# Editing a nanobody against a Methylophaga TIGR02647 protein

The target was a TIGR02647 family protein from Methylophaga sp., possibly a single domain of it. Its binding site consisted mostly of loops, bordered by helices, and the binder was a 119-residue nanobody (VHH).

Target sequence: MQQQKIDQIEVLLQFDPSNTLQGIKIHHSTARDGLVEAAQQLFNNGLITQPDGGYLTDLGHETAEHLHTAIQLMSPAN

Starting nanobody: QVQLVESGGGLVQAGGSLRLSCTASGRTDDLFLTAWFRQAPGKEREFLATVDLDDGSTYYMDSVKGRFTISRDKGKNTVYLQMDSLKPEDTAVYYCTALRDDDTGPDYWGQGTQVTVSS

Co-folded model of the target and the binder:
């Protein structure tokens, strides 16, 4: 898996699946450069509302739910 | 820390227009973005549109794109939602929200303003 895709997944997992009304911000001053670029890529692909965070779009929401489910299923004895 | 007050709701005929206002007070100097949500009777709150308070960039959900326009008045700490070509399914309580630049804590929410679109 390419590092750019891993970074995009990391950004999407920052959104809380139990609170769909909450936004986030990726801070250029504290986030590593890979996450800053990943947020912009997610915005360009229509998964989040702002280049540096904001809210999940409908597509972003669906994607994040699939990622959370996949991670849960890979967890031992959950 | 931040209070949001919506205004401009009311009763309007289908095809009509309304302009909602969201005025922020308190510690508003580091707000990141303002957004509009709505909640129709018996439905969950849904995100509609957002505006970045630094660069003015906007995003709209497909359900309102082309009909609703979000804008801001930076000098008055006010964000507007211009709603055109209103339909009965736009009937809802409309909420504005704000997210601060310096954290991912809970969004601030207004009390809501009722919009009713009659056929």
């Amino acid at each position: 898996m390419q590092q750019q895709k891993i970074d995009q997944i990391e950004v999407l997992l920052q959104f809380d699946p139990s609170n769909t009304l909450q936004g986030i911000k990726i801070h250029h001053s504290t986030a590593r450069d890979g996450l800053v670029e990943a947020a912009q890529q997610l915005f360009n692909n229509g998964l989040i509302t702002q280049p540096d965070g904001g809210y999940l779009t409908d597509l972003g929401h669906e994607t994040a739910e699939h990622l959370h489910t996949a991670i849960q299923l890979m967890s031992p004895a959950n | 820390q931040v209070q949001l007050v919506e205004s401009g709701g009311g009763l309007v005929q289908a095809g009509g227009s309304l302009r909602l206002s969201c005025t922020a007070s308190g510690r508003t100097d580091d707000l990141f973005l303002t957004a509009w949500f709505r909640q129709a009777p018996g439905k969950e709150r849904e995100f509609l549109a957002t505006v970045d308070l630094d660069d003015g960039s906007t995003y709209y959900m497909d359900s309102v794109k082309g009909r609703f326009t979000i804008s801001r008045d930076k000098g008055k700490n006010t964000v507007y939602l211009q709603m055109d070509s209103l339909k009965p399914e736009d009937t809802a309580v409309y909420y504005c929200t704000a997210l601060r630049d310096d954290d991912t804590g809970p969004d601030y929410w207004g009390q809501g303003t009722q919009v009713t679109v009659s056929s």

All structures and binding effects described here were computed, and none was tested experimentally. Numbering runs sequentially along each chain rather than following an antibody scheme, and residues belong to the nanobody unless assigned to the target.

In the starting model, Leu33, Ala35, Phe37 and Phe47 packed around target Tyr55, while Thr97 and Asp107 hydrogen-bonded to it. Framework residues Phe37, Arg45 and Trp109 met target Leu21, and Asp101 formed a salt bridge with target Lys25. Each variant was compared with its parent, the best design up to that point.

## Ser57→Phe/Thr104→Ala

Ser57 in CDR2 only grazed target Gln50, and Thr104 in CDR3 had no steady contact. The variant ranked level with the parent and was not kept. Phe57 reached target Phe43 while Ala104 stayed clear of the target, so the new aromatic contact brought no net gain in this pairing.

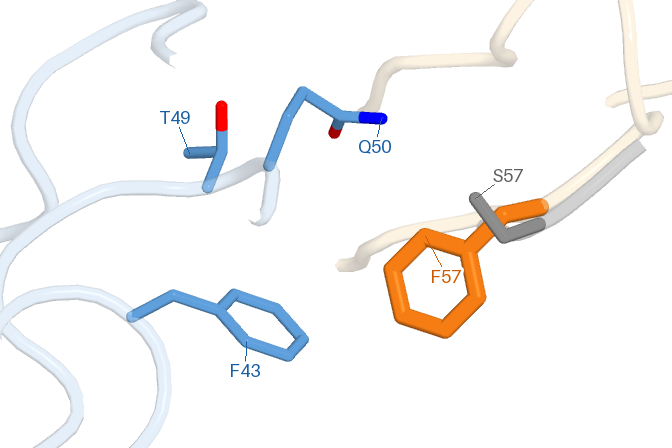
Ser57→Phe near target Phe43, Thr49 and Gln50, with the old side chain in gray, the new one in orange and target residues in blue. Dashes in these pictures mark polar contacts in a single prediction; some don't hold up in repeat predictions, and the text doesn't count them.

## Ser57→Leu

The same lightly engaged serine was next replaced alone. This edit was predicted to stabilize the complex, and the variant became the parent. Leu57 packed against target Phe43, and Thr50 gained contact with target Thr49, although Asp62 drew near the like-charged target Asp58. Leucine probably covered nonpolar surface that serine could not reach, perhaps fitting more easily than a rigid ring.

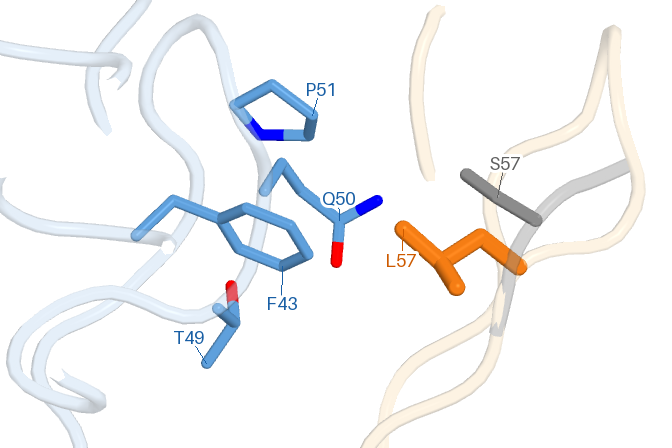
Ser57→Leu with target Phe43, Thr49, Gln50 and Pro51.

## Tyr59→Pro

Tyr59 in CDR2 lay across target Thr49 and Thr57. Proline was predicted to be damaging, and the parent stood. No reliable binding pose emerged, but proline both removes the broad ring and restricts the backbone, and either could have been costly.

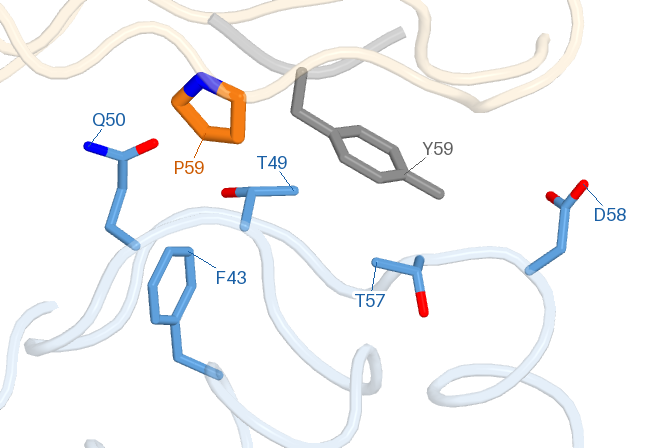
Tyr59→Pro beside target Thr49, Thr57 and Asp58.

## Phe32→Leu/Asp103→Gly

Phe32 in CDR1 rested on target Lys25, Gln50 and Asp52, whereas Asp103 in CDR3 just brushed target His27. The pair ranked worse and was dropped. Its placement on the target was uncertain. Lost aromatic surface or a more flexible CDR3 might explain the result, but the edits were not separated.

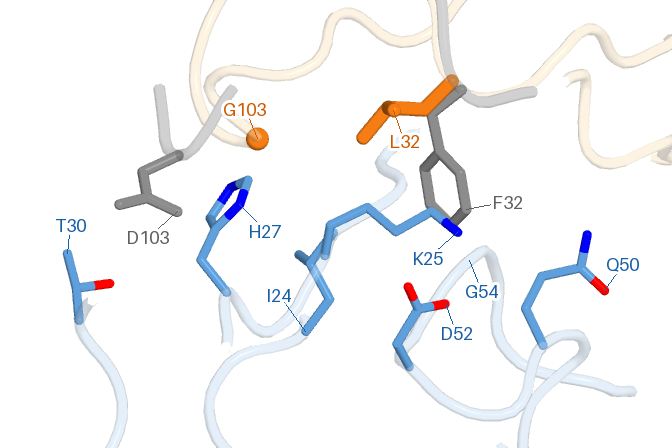
Phe32→Leu/Asp103→Gly with target Lys25, His27, Gln50 and Asp52.

## Leu99→Asp

Leu99 in CDR3 packed against target Gly23 and Ile24. Aspartate was predicted to be tolerated, with no gain to displace the parent. Asp99 hydrogen-bonded to target Tyr55, while Phe32 lost its packing on target Gln50 and Asp52. The polar contact may have offset the lost packing, suggesting that this position did not strictly need a hydrophobic residue.

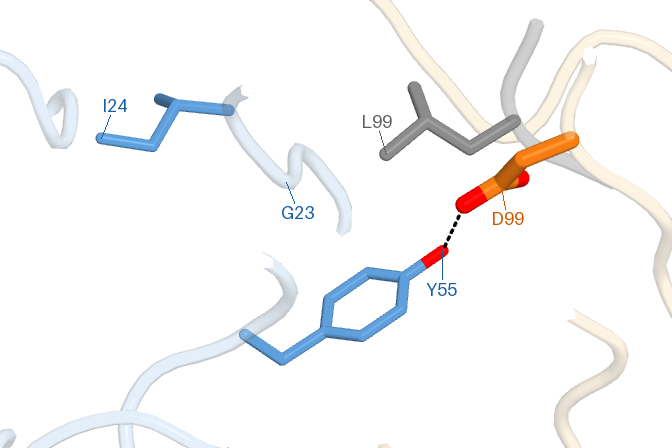
Leu99→Asp among target Gly23, Ile24 and Tyr55.

## Thr50→Tyr/Asp107→Leu

Thr50 in CDR2 touched target Thr49 and Tyr55, and Asp107 in CDR3 hydrogen-bonded to the same tyrosine. Together the edits were predicted to destabilize the complex severely, and they were discarded. The model gave no dependable pose. A large ring at position 50 may have crowded target Tyr55, and leucine could not maintain the hydrogen bond, so both edits were suspects.

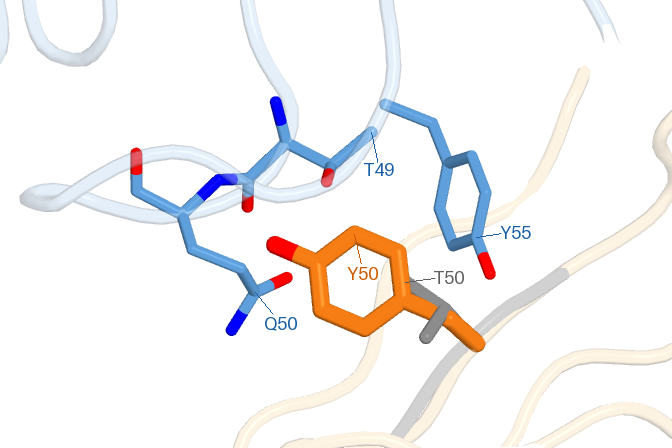
Thr50→Tyr laid onto the parent's pose, with target Thr49, Gln50 and Tyr55.

## Pro106→Tyr

Pro106 in CDR3 made only glancing contact with target Gln22. The ranking was essentially unchanged, so proline stayed. Tyr106 found no lasting partner, and Asp101 lost a backbone hydrogen bond to target His27. The position probably lay too far toward the edge for added bulk to help.

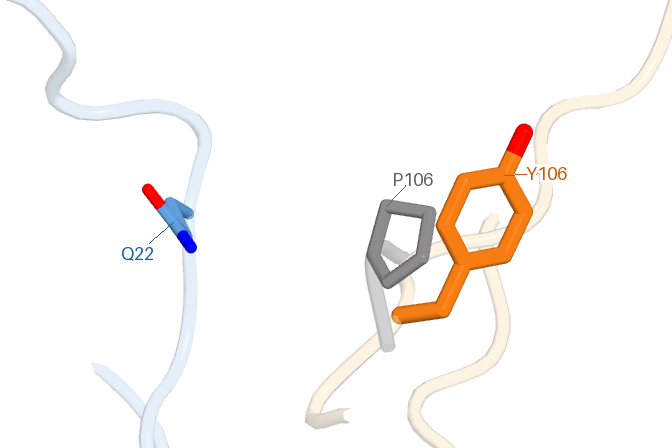
Pro106→Tyr near target Gln22.

## Leu57→Lys/Pro106→Arg

This variant put positive charges in place of Leu57, which packed on target Phe43, and the peripheral Pro106. It ranked below the parent and was set aside. The pose could not be assigned with confidence. Lysine plausibly suited the nonpolar patch less well than leucine, although the arginine may also have contributed.

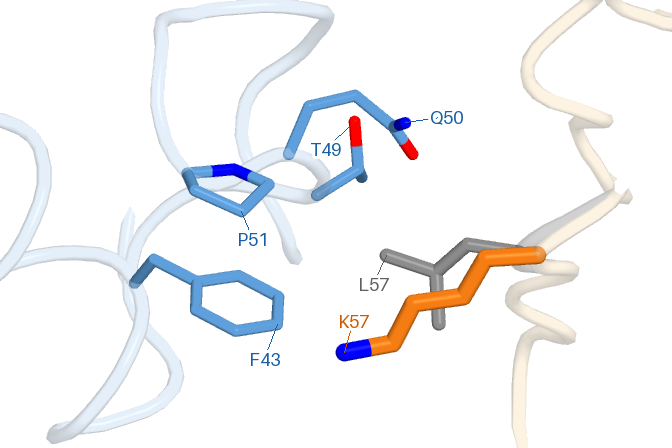
Leu57→Lys with target Phe43, Thr49, Gln50 and Pro51.

## Asp107→Gln

The hydrogen bond from Asp107 to target Tyr55 was that residue's notable contact. Glutamine was predicted to be advantageous and was carried forward. Gln107 kept that bond, added hydrogen bonds to target Gln22 and to the backbone of target Leu21 and Gly23, and packed against target Gln22. Glutamine is longer than aspartate and can donate as well as accept hydrogen bonds, which probably let it link the target loop to the tyrosine.

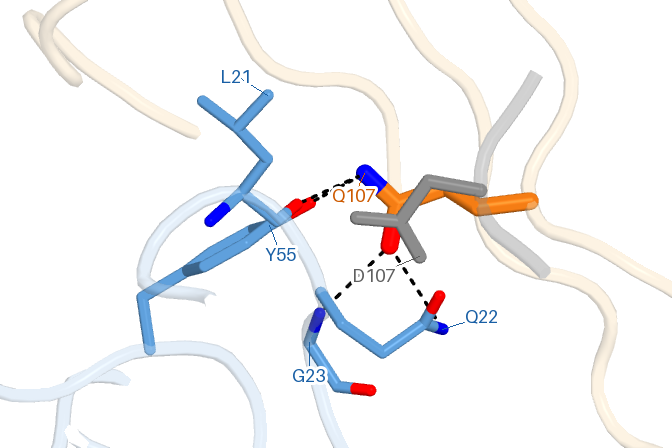
Asp107→Gln with target Leu21, Gln22, Gly23 and Tyr55.

## Leu99→Arg/Gln107→Asp

Leu99 still lay on target Gly23 and Ile24, while Gln107 bonded to target residues 21–23 and Tyr55. Replacing both was predicted to destabilize the complex, and the parent was retained. Arg99 hydrogen-bonded to the backbone of target Gly23, but Asp107 scarcely reached the glutamine's former partners, and Phe32 lost packing on target Gln50 and Asp52. The reversal at 107 fitted the previous result, leaving the arginine's own effect unknown.

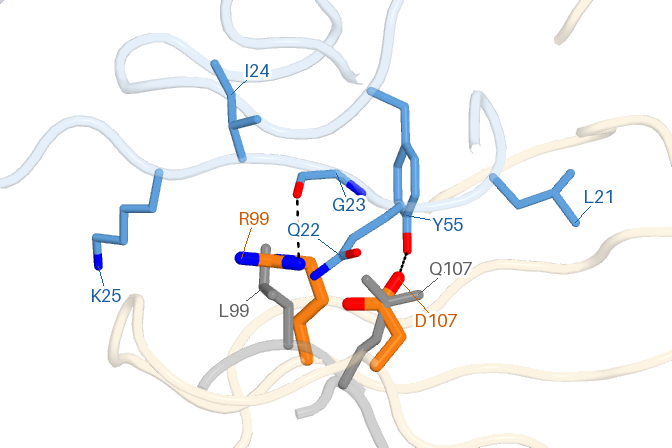
Leu99→Arg/Gln107→Asp beside target Leu21, Gln22, Gly23, Ile24 and Tyr55.

## Asp52→Arg/Tyr59→Trp

The nanobody's Asp52, in CDR2, hydrogen-bonded to target Gln50 and had sat near the target's own Asp52 in the starting model. Tyr59 covered target Thr49 and Thr57 and bonded to the backbone of target Asp58. The variant ranked better and became the parent.

Arg52 formed a salt bridge with target Asp52 and packed along target Gln50 and Pro51, while Trp59 still covered both threonines. Leu57 gained a backbone hydrogen bond to target Gln50, and Asp62 no longer lay close to target Asp58. Charge complementarity was a plausible source of the gain, though neither edit was tried alone.

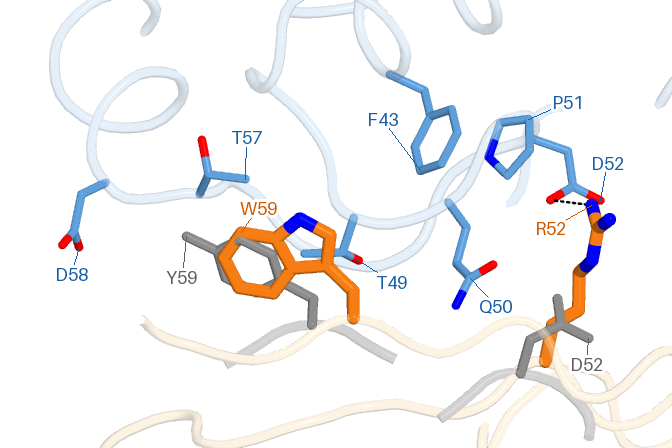
Asp52→Arg/Tyr59→Trp with target Thr49, Gln50, Pro51, Asp52 and Thr57.

## Trp59→Asp/Leu99→Phe

Trp59 spanned target Thr49 and Thr57, and Leu99 contacted target Gly23 and Ile24. The double edit ranked far worse and was abandoned. Asp59 touched only target Thr49. Phe99 added packing on target Tyr55, but hydrogen bonds from Gln107 to the backbone of target Leu21 and from the Asp102 backbone to target His27 disappeared. Losing the ring at 59, crowding CDR3 at 99, or both may have been responsible.

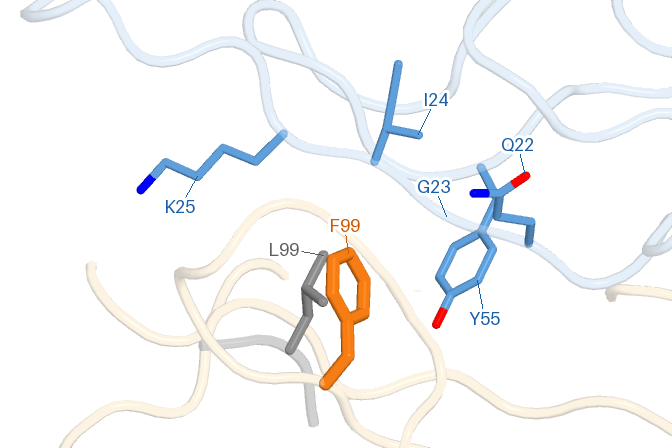
Leu99→Phe among target Gln22, Gly23, Ile24, Lys25 and Tyr55.

## Leu99→Ile

Here the leucine against target Gly23 and Ile24 was exchanged for its isomer. The predicted effect was neutral, and the parent remained. Ile99 contacted target Gly23 alone, and Leu33 gained packing on target Gln50 as Arg52 lost it. The contact with target Ile24 apparently counted for little.

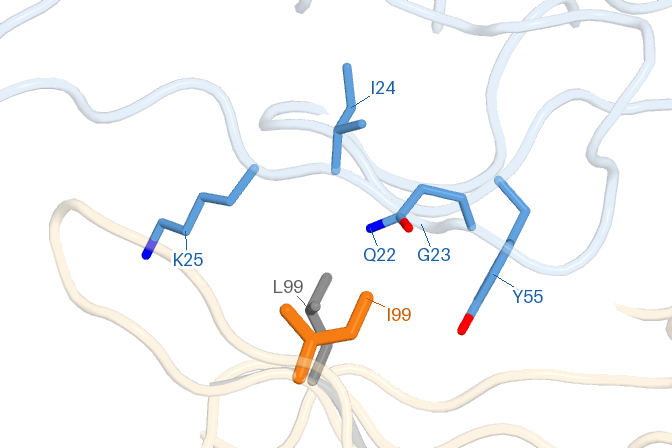
Leu99→Ile with target Gly23, Ile24 and Tyr55.

## Ala35→Leu/Asp103→Tyr

Ala35 in CDR1 sat against target Tyr55, while Asp103 lightly touched target His27 and Thr30. Enlarging both was predicted to be highly damaging, and neither edit was kept. No trustworthy pose was obtained. Leucine may have intruded on the space occupied by target Tyr55, but Asp103 could also have mattered, since both variants that replaced it ranked worse.

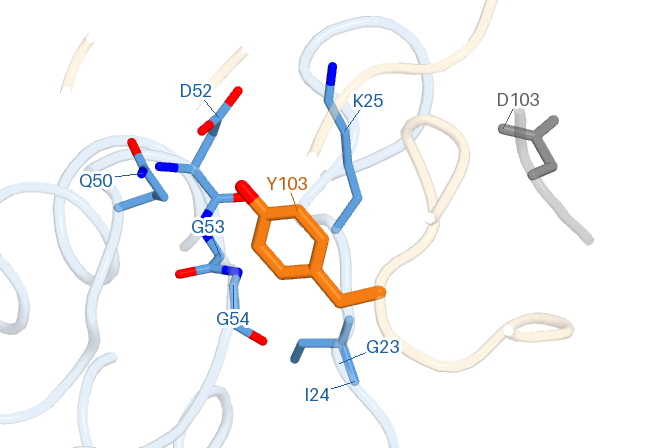
Asp103→Tyr superimposed on the parent's pose, near target residues including Ile24, Lys25, Gln50 and Asp52.

## Arg52→Asp/Leu57→Ser

These edits restored two starting residues. Arg52 had paired with target Asp52 and packed on target Gln50 and Pro51; Leu57 also touched that proline and bonded through its backbone to the glutamine. The variant ranked worse, leaving the parent in place. The nanobody's Asp52 now faced the target's Asp52, and Ser57 hardly met target Gln50. Charge repulsion and reduced packing probably combined.

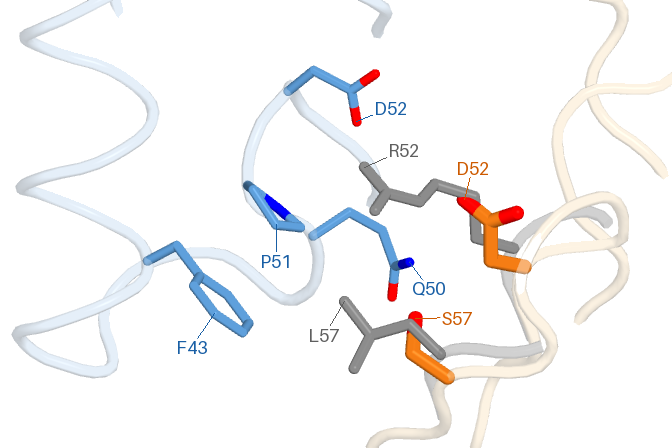
Arg52→Asp/Leu57→Ser with target Phe43, Gln50, Pro51 and Asp52.

## Leu33→Met

Leu33 in CDR1 packed against target Tyr55. Methionine was predicted to destabilize the complex and was not adopted. Met33 actually touched more of the target, adding Gln50 and Gly54, although Asp102 lost its backbone hydrogen bond to target His27. The contacts did not clearly explain the result; ordering a more flexible side chain may have carried a cost.

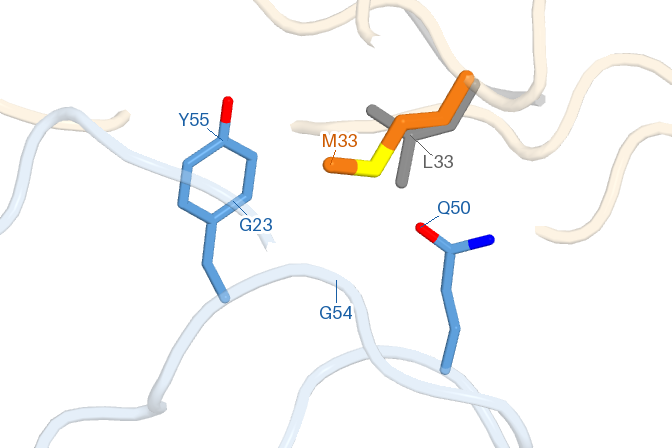
Leu33→Met with target Gly23, Gln50, Gly54 and Tyr55.

## Phe32→Trp/Val51→His

Phe32 lay against target Lys25 and Asp52, and Val51 in CDR2 skimmed target Gln50. This combination was predicted to stabilize the complex and supplied the next parent. Trp32 extended its packing to target Ile24 and hydrogen-bonded to target Asp52, whereas His51 remained marginal. Some CDR3 contacts with target Ile24, Lys25 and His27 were lost. The larger indole, with its NH donor, offered the likelier explanation, but its effect was not isolated.

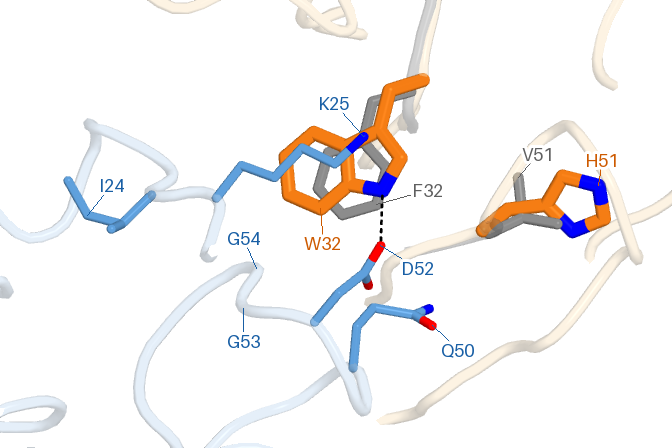
Phe32→Trp/Val51→His with target Ile24, Lys25, Gln50 and Asp52.

## Trp59→Phe/Leu99→Ile

Trp59 covered target Thr49 and Thr57, while Leu99 now packed only on target Gly23. The variant ranked better, and both edits were kept. Phe59 and Ile99 preserved those contacts. Elsewhere, Trp32 reached target Gly53 and Thr97 regained its hydrogen bond to target Tyr55, while Gln107 lost its bond to target Gln22 and Asp103 its packing on target His27. Isoleucine alone had been neutral in an earlier parent, hinting that the smaller ring helped the interface settle, though the edits may have acted together.

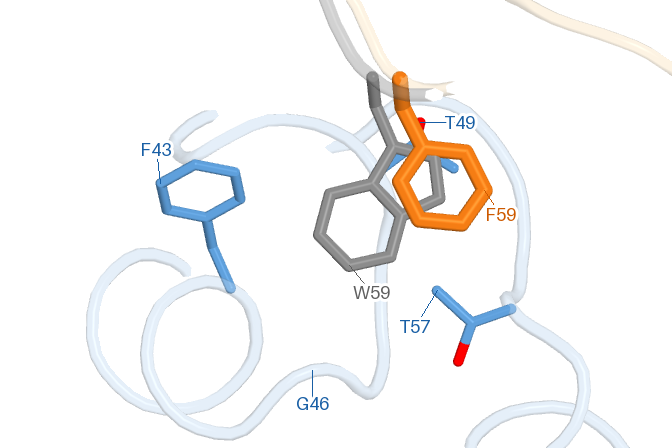
Trp59→Phe with target Phe43, Gly46, Thr49 and Thr57.

## The resulting design: Phe32→Trp/Val51→His/Asp52→Arg/Ser57→Leu/Tyr59→Phe/Leu99→Ile/Asp107→Gln

That last variant was the best overall. It ranked far better than the starting nanobody, and its interface was modeled with confidence.

Final nanobody: QVQLVESGGGLVQAGGSLRLSCTASGRTDDLWLTAWFRQAPGKEREFLATHRLDDGLTFYMDSVKGRFTISRDKGKNTVYLQMDSLKPEDTAVYYCTAIRDDDTGPQYWGQGTQVTVSS

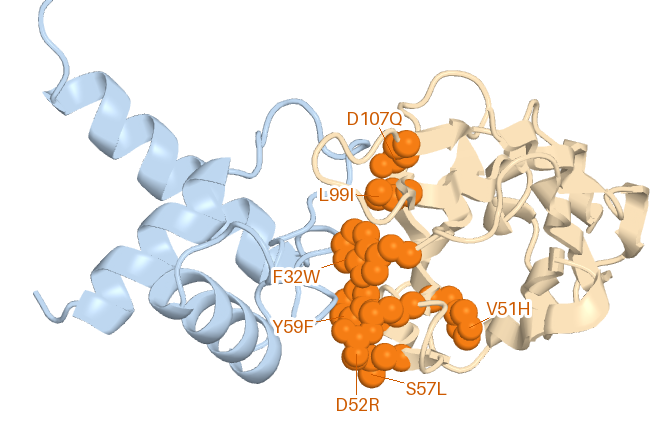
The whole final complex, with the target in pale blue, the nanobody in pale orange and side chains that differ from the start as orange spheres.

## What the predictions favored at this site

The modeled interface centered on target Tyr55, enclosed by Leu33, Ala35, Phe37, Phe47 and Thr50 and hydrogen-bonded by Thr97 and Gln107. Phe37, Arg45 and Trp109 held target Leu21, while Asp101 paired with target Lys25.

The clearest preferences, each supported by a single edit, were leucine at 57 against target Phe43 and glutamine at 107 to bond with the target's backbone at Leu21 and Gly23. Paired edits also favored arginine at 52 and tryptophan at 32, both engaging target Asp52, and an aromatic ring at 59 over target Thr49 and Thr57. Position 99 accepted leucine, isoleucine or aspartate, and tyrosine at 106 offered nothing.

The predictions argued against proline at 59 and methionine at 33. Less directly, they discouraged aspartate at 52 or 59, lysine at 57, a smaller residue at 32, leucine at 107, and added bulk at 35 or 50. They favored leaving room for target Tyr55 while matching the surrounding surface in shape, charge and hydrogen bonding.